Designing a nanobody against an EthD domain protein

The starting design is a nanobody of 118 residues, set against a largely helical face of an EthD domain-containing protein from Chloroflexota. All structures and outcomes here are computed predictions, and none comes from a laboratory measurement.

Target sequence: MQKLVFVLQLRDDMGREEALRYWREAHGPIACKLPGLKKYVQDHATAALEGDLQFGGVAELWFDSREALESALASPEWRATLADVPNFAVLERSWGALVDEVAVV

Starting nanobody: QVQLQESGGGLVQAGGSLRLSCAASGSISSIIEMGWYRQAPGKEREFVAAIFPFNITYYADSVKGRFTISRDNAKNTVYLQMNSLKPEDTAVYYCAVFTIYNTVDPYWGQGTQVTVSS

Predicted starting complex, target first:
Amino acid sequence: MQKLVFVLQLRDDMGREEALRYWREAHGPIACKLPGLKKYVQDHATAALEGDLQFGGVAELWFDSREALESALASPEWRATLADVPNFAVLERSWGALVDEVAVV
Amino acid sequence: QVQLQESGGGLVQAGGSLRLSCAASGSISSIIEMGWYRQAPGKEREFVAAIFPFNITYYADSVKGRFTISRDNAKNTVYLQMNSLKPEDTAVYYCAVFTIYNTVDPYWGQGTQVTVSS
Repeated sequence: MQKLVFVLQLRDDMGREEALRYWREAHGPIACKLPGLKKYVQDHATAALEGDLQFGGVAELWFDSREALESALASPEWRATLADVPNFAVLERSWGALVDEVAVV
Repeated sequence: QVQLQESGGGLVQAGGSLRLSCAASGSISSIIEMGWYRQAPGKEREFVAAIFPFNITYYADSVKGRFTISRDNAKNTVYLQMNSLKPEDTAVYYCAVFTIYNTVDPYWGQGTQVTVSS
């Protein structure tokens, strides 16, 4: 399995509930069209353990192989997914990584 | 609208290196992908390399390990460092930019010729 993780910053000019609803209901179906996508999870941040919440949430996307992941990155569906992000989040204040998922338990 | 200006092409011997540049101007805040394609005479334009937000990069198999794409966000410029060049790398190289409004058809530069001699 290959995995992408994105930490998203929500737009300052939207209410938090509105931005998260857009992410779930409008953006989610767009991202689900990615070729080779096996699992897609949105982690909506609900409370900070200390202080104020510093981000909106985390997107996690799984693919069977590096080849499947690379094909998705080359797809028009990937571009459509990126193009939709500004409707609820801020790309330049968000970050992402390819990760190795290590199950410790 | 996005305007693209490529530079850095030329003639080089096999095994040599070139660095291509593409500066983007205009409506640059909407850019979601910058990349390079190439077209040899009589062939269709083919993908070479792309850079996405968060510095995620992707390469065609034929150039992996030899070419490196990078971006200077302050200058809105993408670079293609081409090492270990081969005669089969000879082509016109085009800068391509996708935006939130142009997710299927990119904006294209005018192209810059790269010629690799044996």

Numbering runs sequentially along each chain and follows no antibody scheme. The binder's CDR1 and CDR3 loops gather around target Arg79 and Ala83. CDR2 lies across target Leu73, Trp78 and Leu82 and reaches the strands bearing Phe6 and Trp95. In the binder's framework, Lys64 forms a salt bridge with target Glu70. Each mutant is made from, and compared with, the best design so far, called the parent.

1. Glu33 in CDR1 forms a salt bridge with target Arg79. Is E33Y expected to improve, impair or maintain binding? It likely impairs it, and the parent stays. The mutant has no reliable predicted pose, but tyrosine lacks a negative charge, so losing the salt bridge is a plausible cause.

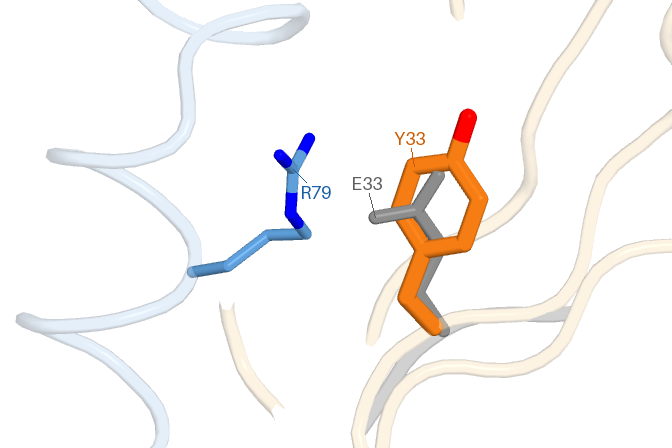
E33Y beside target Arg79, with the old side chain in gray, the new one in orange and the target residue in blue. Each close-up shows one of several predicted models, with close polar atoms joined by dashes; the description keeps to bonds found in a majority of the models.

2. Phe54 in CDR2 nestles among target Phe6, Leu91, Ser94, Trp95 and Gly96, while Phe98 in CDR3 rests on target Arg79. Would F54Y+F98I bind any differently from the parent? Yes, it is predicted to bind more weakly, and is dropped. Its placement is uncertain. The added hydroxyl may be costly to bury, or isoleucine may cover the arginine less well than a flat ring does.

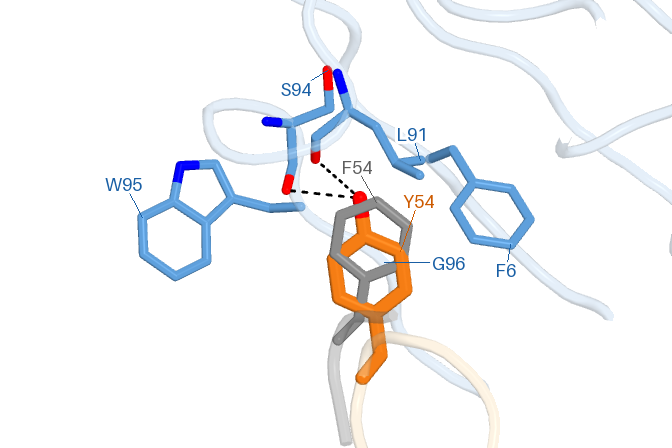
F54Y among target Phe6, Leu91, Ser94, Trp95 and Gly96.

3. Ile32 in CDR1 leans on the target helix at Arg79, Leu82 and Ala83. Does I32Q leave binding intact? No, predicted binding is impaired, so Ile32 stays. No dependable pose emerges, though a polar amide is probably a poor match for this largely nonpolar patch.

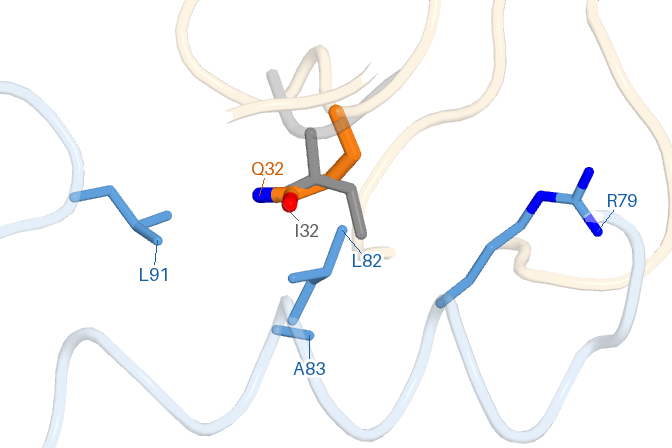
I32Q with target Arg79, Leu82, Ala83 and Leu91.

4. Thr103 in CDR3 touches target Arg79. Is T103W predicted to strengthen or weaken binding? It is predicted to strengthen it, and the mutant becomes the parent. Trp103 extends over target Arg79, Ala80 and Ala83, and elsewhere binder Ile56 gains contact with target Leu73. The small alanines probably leave room for a broad ring to lie along the helix.

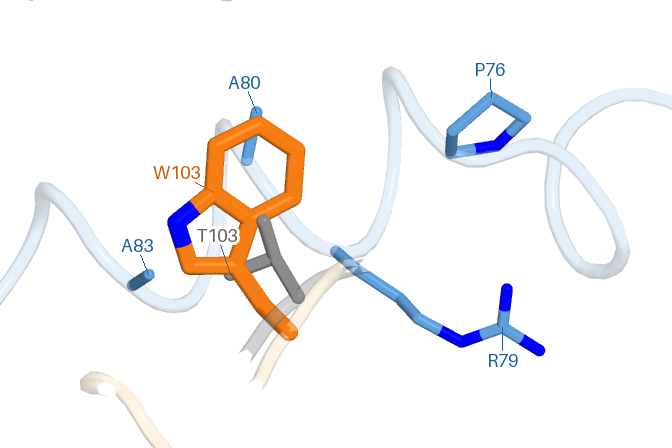
T103W with target Pro76, Arg79, Ala80 and Ala83.

5. In CDR2, Phe52 sits against target Leu73 and Trp78, and Ile56 against target Phe6 and Leu73. Is F52Y+I56V likely to strengthen binding? No, predicted binding is far weaker, and the parent stays. The mutant cannot be placed with confidence. The hydroxyl may crowd the helices, or the shorter valine may leave a gap.

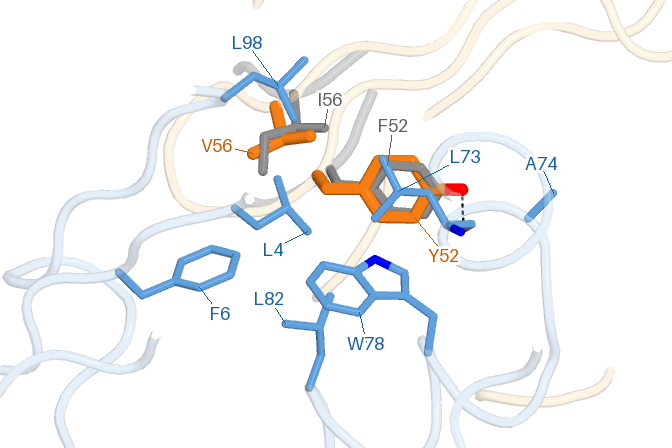
F52Y+I56V with target residues including Phe6, Leu73 and Trp78.

6. Binder Phe52 meets target Leu73 and Trp78, and its CDR2 neighbour Pro53 meets target Leu82. Does F52L+P53A hurt binding? Yes, it is predicted to hurt badly, and neither mutation is kept. There is no trustworthy pose to explain this. Shrinking both side chains while removing proline's backbone restraint may loosen the loop's fit.

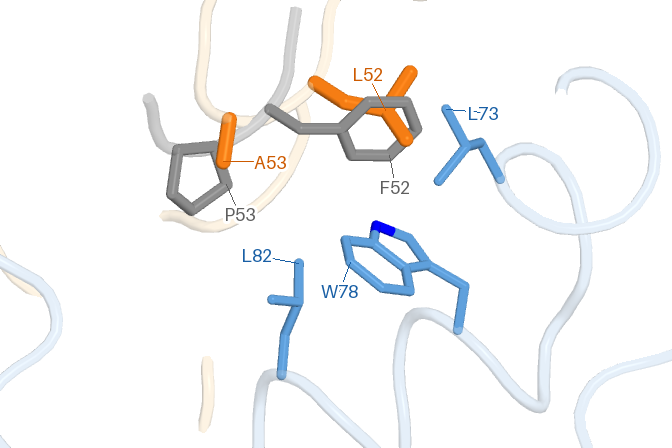
F52L+P53A with target Leu73, Trp78 and Leu82.

7. Binder Phe52 lies on target Leu73 and Trp78, while Ile100 in CDR3 touches target Ala83 and Pro86. Is F52Q+I100T expected to improve, impair or maintain binding? It likely improves it, and both mutations pass into the parent. Gln52 makes hydrogen bonds to target Trp78 and the backbone of target Leu73, and Thr100 stays on target Ala83. Binder Pro53, Ile56 and Tyr58 lose their packing against target Leu82, Leu73 and Glu70, respectively. The hydrogen bonds may outweigh those losses, although the gain cannot be assigned to either mutation alone.

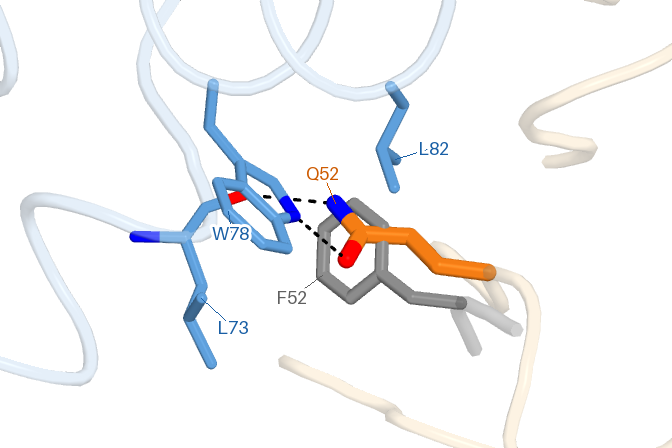
F52Q with target Leu73, Trp78 and Leu82.

8. Ile32 in CDR1 contacts target Arg79, Leu82 and Ala83, whereas Ile56 in CDR2 now only grazes target Phe6 and Leu73. Would I32F+I56R bind any differently from the parent? Yes, far more weakly by prediction, so it is discarded. With no settled pose, the cause is open. The ring may be too bulky against the helix, or arginine may bring a charge into nonpolar surroundings.

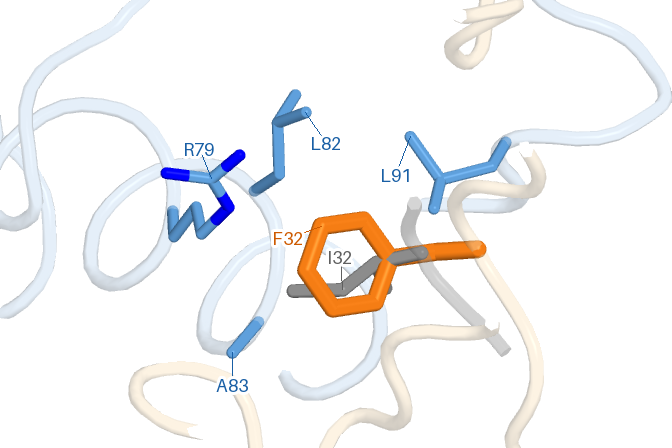
I32F with target Arg79, Leu82, Ala83 and Leu91.

9. Binder Glu33 and Phe98 both engage target Arg79, one by charge and the other by packing. Does E33S+F98Y leave binding intact? No, modelled binding is impaired, and the parent stays. Tyr98 still lies against the arginine, but Ser33 makes no lasting contact with the target. The missing salt bridge is the likelier cause, in keeping with E33Y.

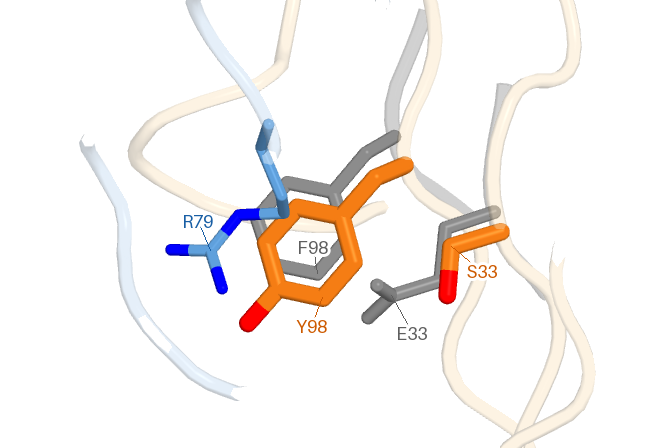
E33S+F98Y around target Arg79.

10. In CDR2, Gln52 hydrogen-bonds to target Trp78 and the Leu73 backbone, and Tyr58 rests on target Ala74. Is Q52E+Y58E predicted to strengthen or weaken binding? It is predicted to weaken it greatly, and is set aside. Glu52 keeps a hydrogen bond to target Trp78 and packs against it and Leu82, but loses the backbone bond. Glu58 touches target Leu73, and binder Pro53 reaches target Leu91. Charged glutamate cannot donate a hydrogen bond to a backbone carbonyl as glutamine can, which may explain part of the loss. Repulsion from nearby target Glu70 may add to it.

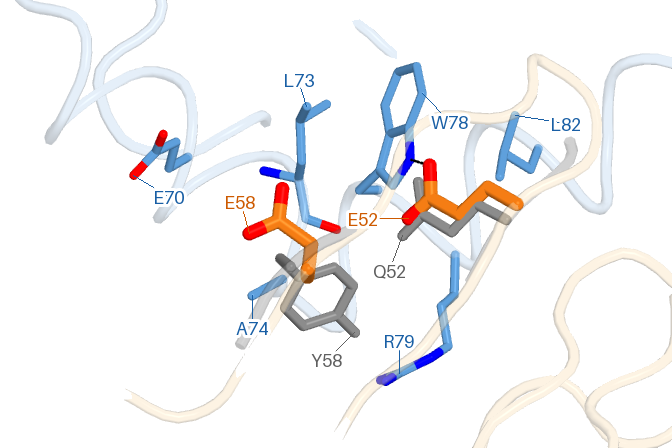
Q52E+Y58E with target residues including Glu70, Leu73, Ala74 and Trp78.

11. Thr100 in CDR3 sits on target Ala83. Is T100D likely to strengthen binding? No, it is predicted to be about neutral, so Thr100 stays. Aspartate makes the same contact, suggesting that this position is exposed enough to accept a charge.

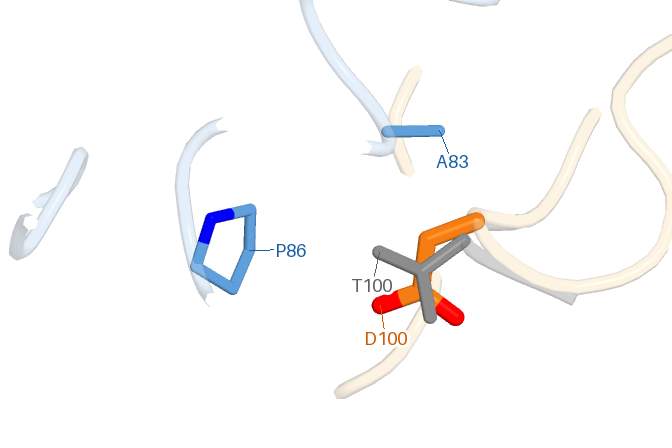
T100D with target Ala83 and Pro86.

12. Binder Phe54 occupies the patch formed by target Phe6, Leu91, Ser94, Trp95 and Gly96, and binder Tyr58 touches target Ala74. Does F54K+Y58W hurt binding? Yes, the predicted loss is large, and the parent stays. No reliable pose is found. Burying lysine's charge in that mostly nonpolar patch is probably costly, though the bulk of tryptophan could also matter.

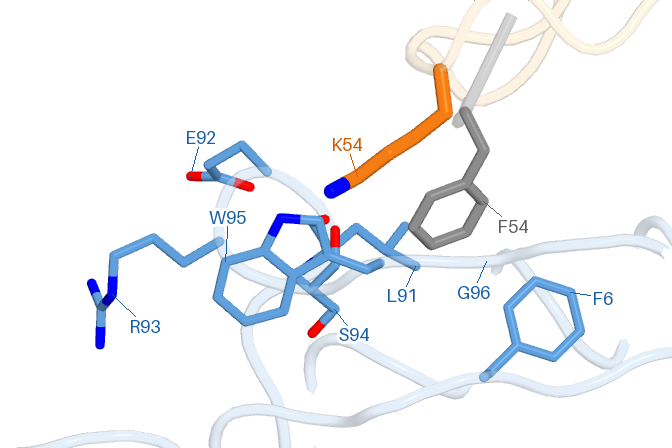
F54K laid onto the parent's pose, with target residues including Phe6, Leu91, Ser94 and Trp95.

13. Tyr58 in CDR2 contacts target Ala74. Is Y58L expected to improve, impair or maintain binding? It likely improves it, and the mutant becomes the parent. Leu58 covers target Leu73 as well as Ala74, and binder Pro53 regains contact with target Leu82. A compact, branched hydrocarbon seems to fit this nonpolar stretch of helix better than the longer ring.

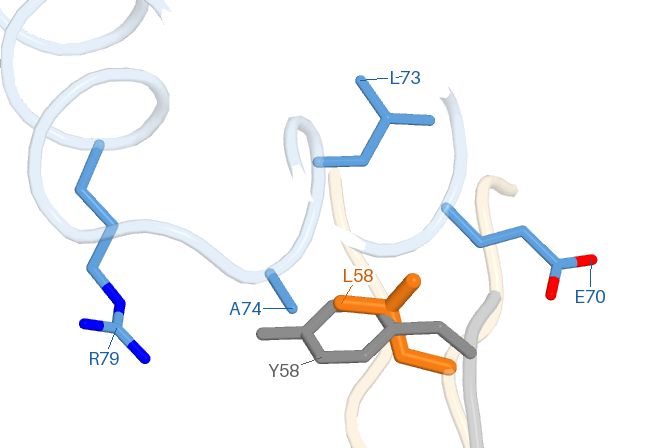
Y58L with target Glu70, Leu73, Ala74 and Arg79.

14. Phe54 in CDR2 now touches target Phe6, Leu91, Ser94 and Trp95. Would F54L bind any differently from the parent? No, predicted binding is essentially the same, and Phe54 stays. Leucine reaches the same residues, while binder Pro53 shifts from target Leu82 to Leu91. The patch appears to need nonpolar bulk more than an aromatic ring as such.

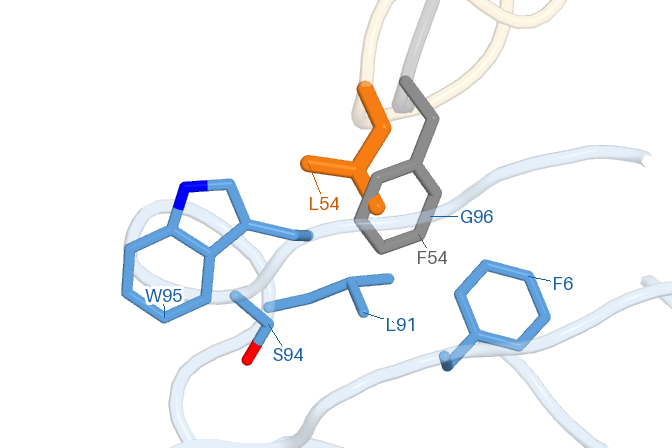
F54L among target Phe6, Leu91, Ser94, Trp95 and Gly96.

15. Pro53 in CDR2 rests on target Leu82, and Phe98 in CDR3 on target Arg79. Does P53S+F98Y leave binding intact? Yes, and it is predicted to improve it, so this mutant becomes the parent. Ser53 touches target Leu82 and Leu91, Tyr98 stays on target Arg79, and binder Phe54 gains contact with target Leu82. Serine may let CDR2 settle closer, but a contribution from tyrosine cannot be excluded.

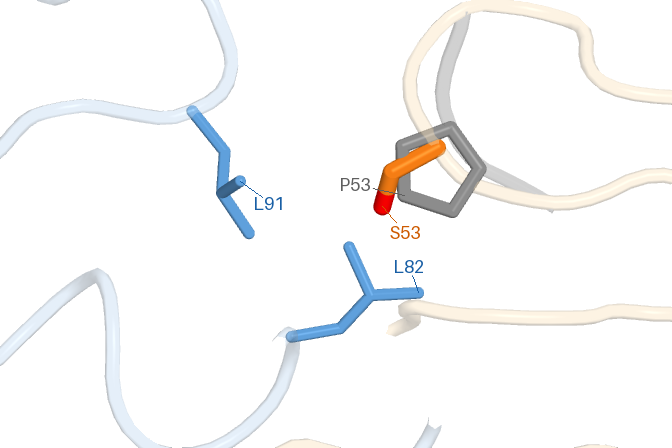
P53S with target Leu82 and Leu91.

16. Ile56 in CDR2 now lies against target Leu73 and Trp78. Is I56L predicted to strengthen or weaken binding? Neither; predicted binding stays about the same, and Ile56 is retained. Leucine keeps the same partners, probably because the two side chains are so alike in size and chemistry.

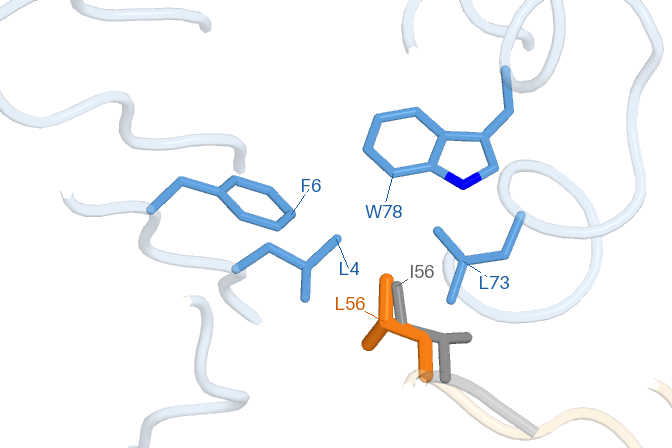
I56L with target Leu4, Phe6, Leu73 and Trp78.

The best design overall is mutant 15, which carries F52Q+P53S+Y58L+F98Y+I100T+T103W relative to the start. It is predicted to bind far better than the starting nanobody, and its interface is modelled with confidence.

Final nanobody: QVQLQESGGGLVQAGGSLRLSCAASGSISSIIEMGWYRQAPGKEREFVAAIQSFNITLYADSVKGRFTISRDNAKNTVYLQMNSLKPEDTAVYYCAVYTTYNWVDPYWGQGTQVTVSS

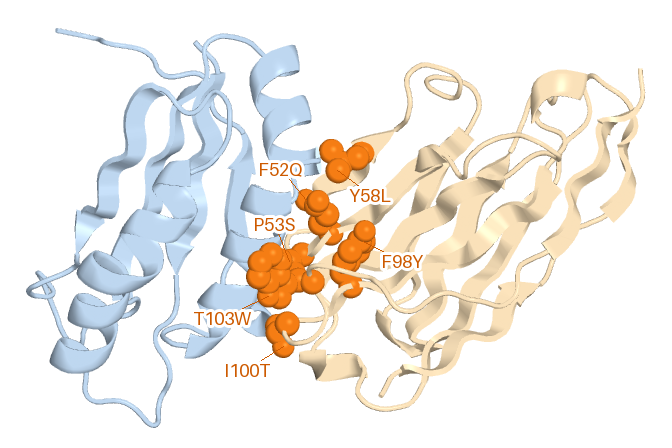
The final complex, with the target in pale blue, the binder in pale orange and the side chains that differ from the start as orange spheres.

Around target Arg79 and Ala83, the predictions favor a binder that combines a salt bridge from Glu33 with packing from Ile32, an aromatic ring at 98 and a broad tryptophan at 103. Binder position 100 is more forgiving, accepting threonine or aspartate. The salt bridge from binder Lys64 to target Glu70 is present in the final design, but its worth is untested.

In CDR2, they favor Gln52 for hydrogen bonds to target Trp78 and the Leu73 backbone, and Ser53 beside target Leu82 and Leu91, although each is tested only alongside another mutation. The rest of this contact surface does best with nonpolar side chains: phenylalanine or leucine at 54, isoleucine or leucine at 56, and leucine at 58.

The predictions argue against giving up the binder's Glu33 or putting glutamine at 32. New charges at binder positions 52, 54, 56 and 58, tyrosine or leucine at 52, and phenylalanine at 32 all appear in mutants with large predicted losses. They are best avoided, with the caution that those losses all come from paired mutations.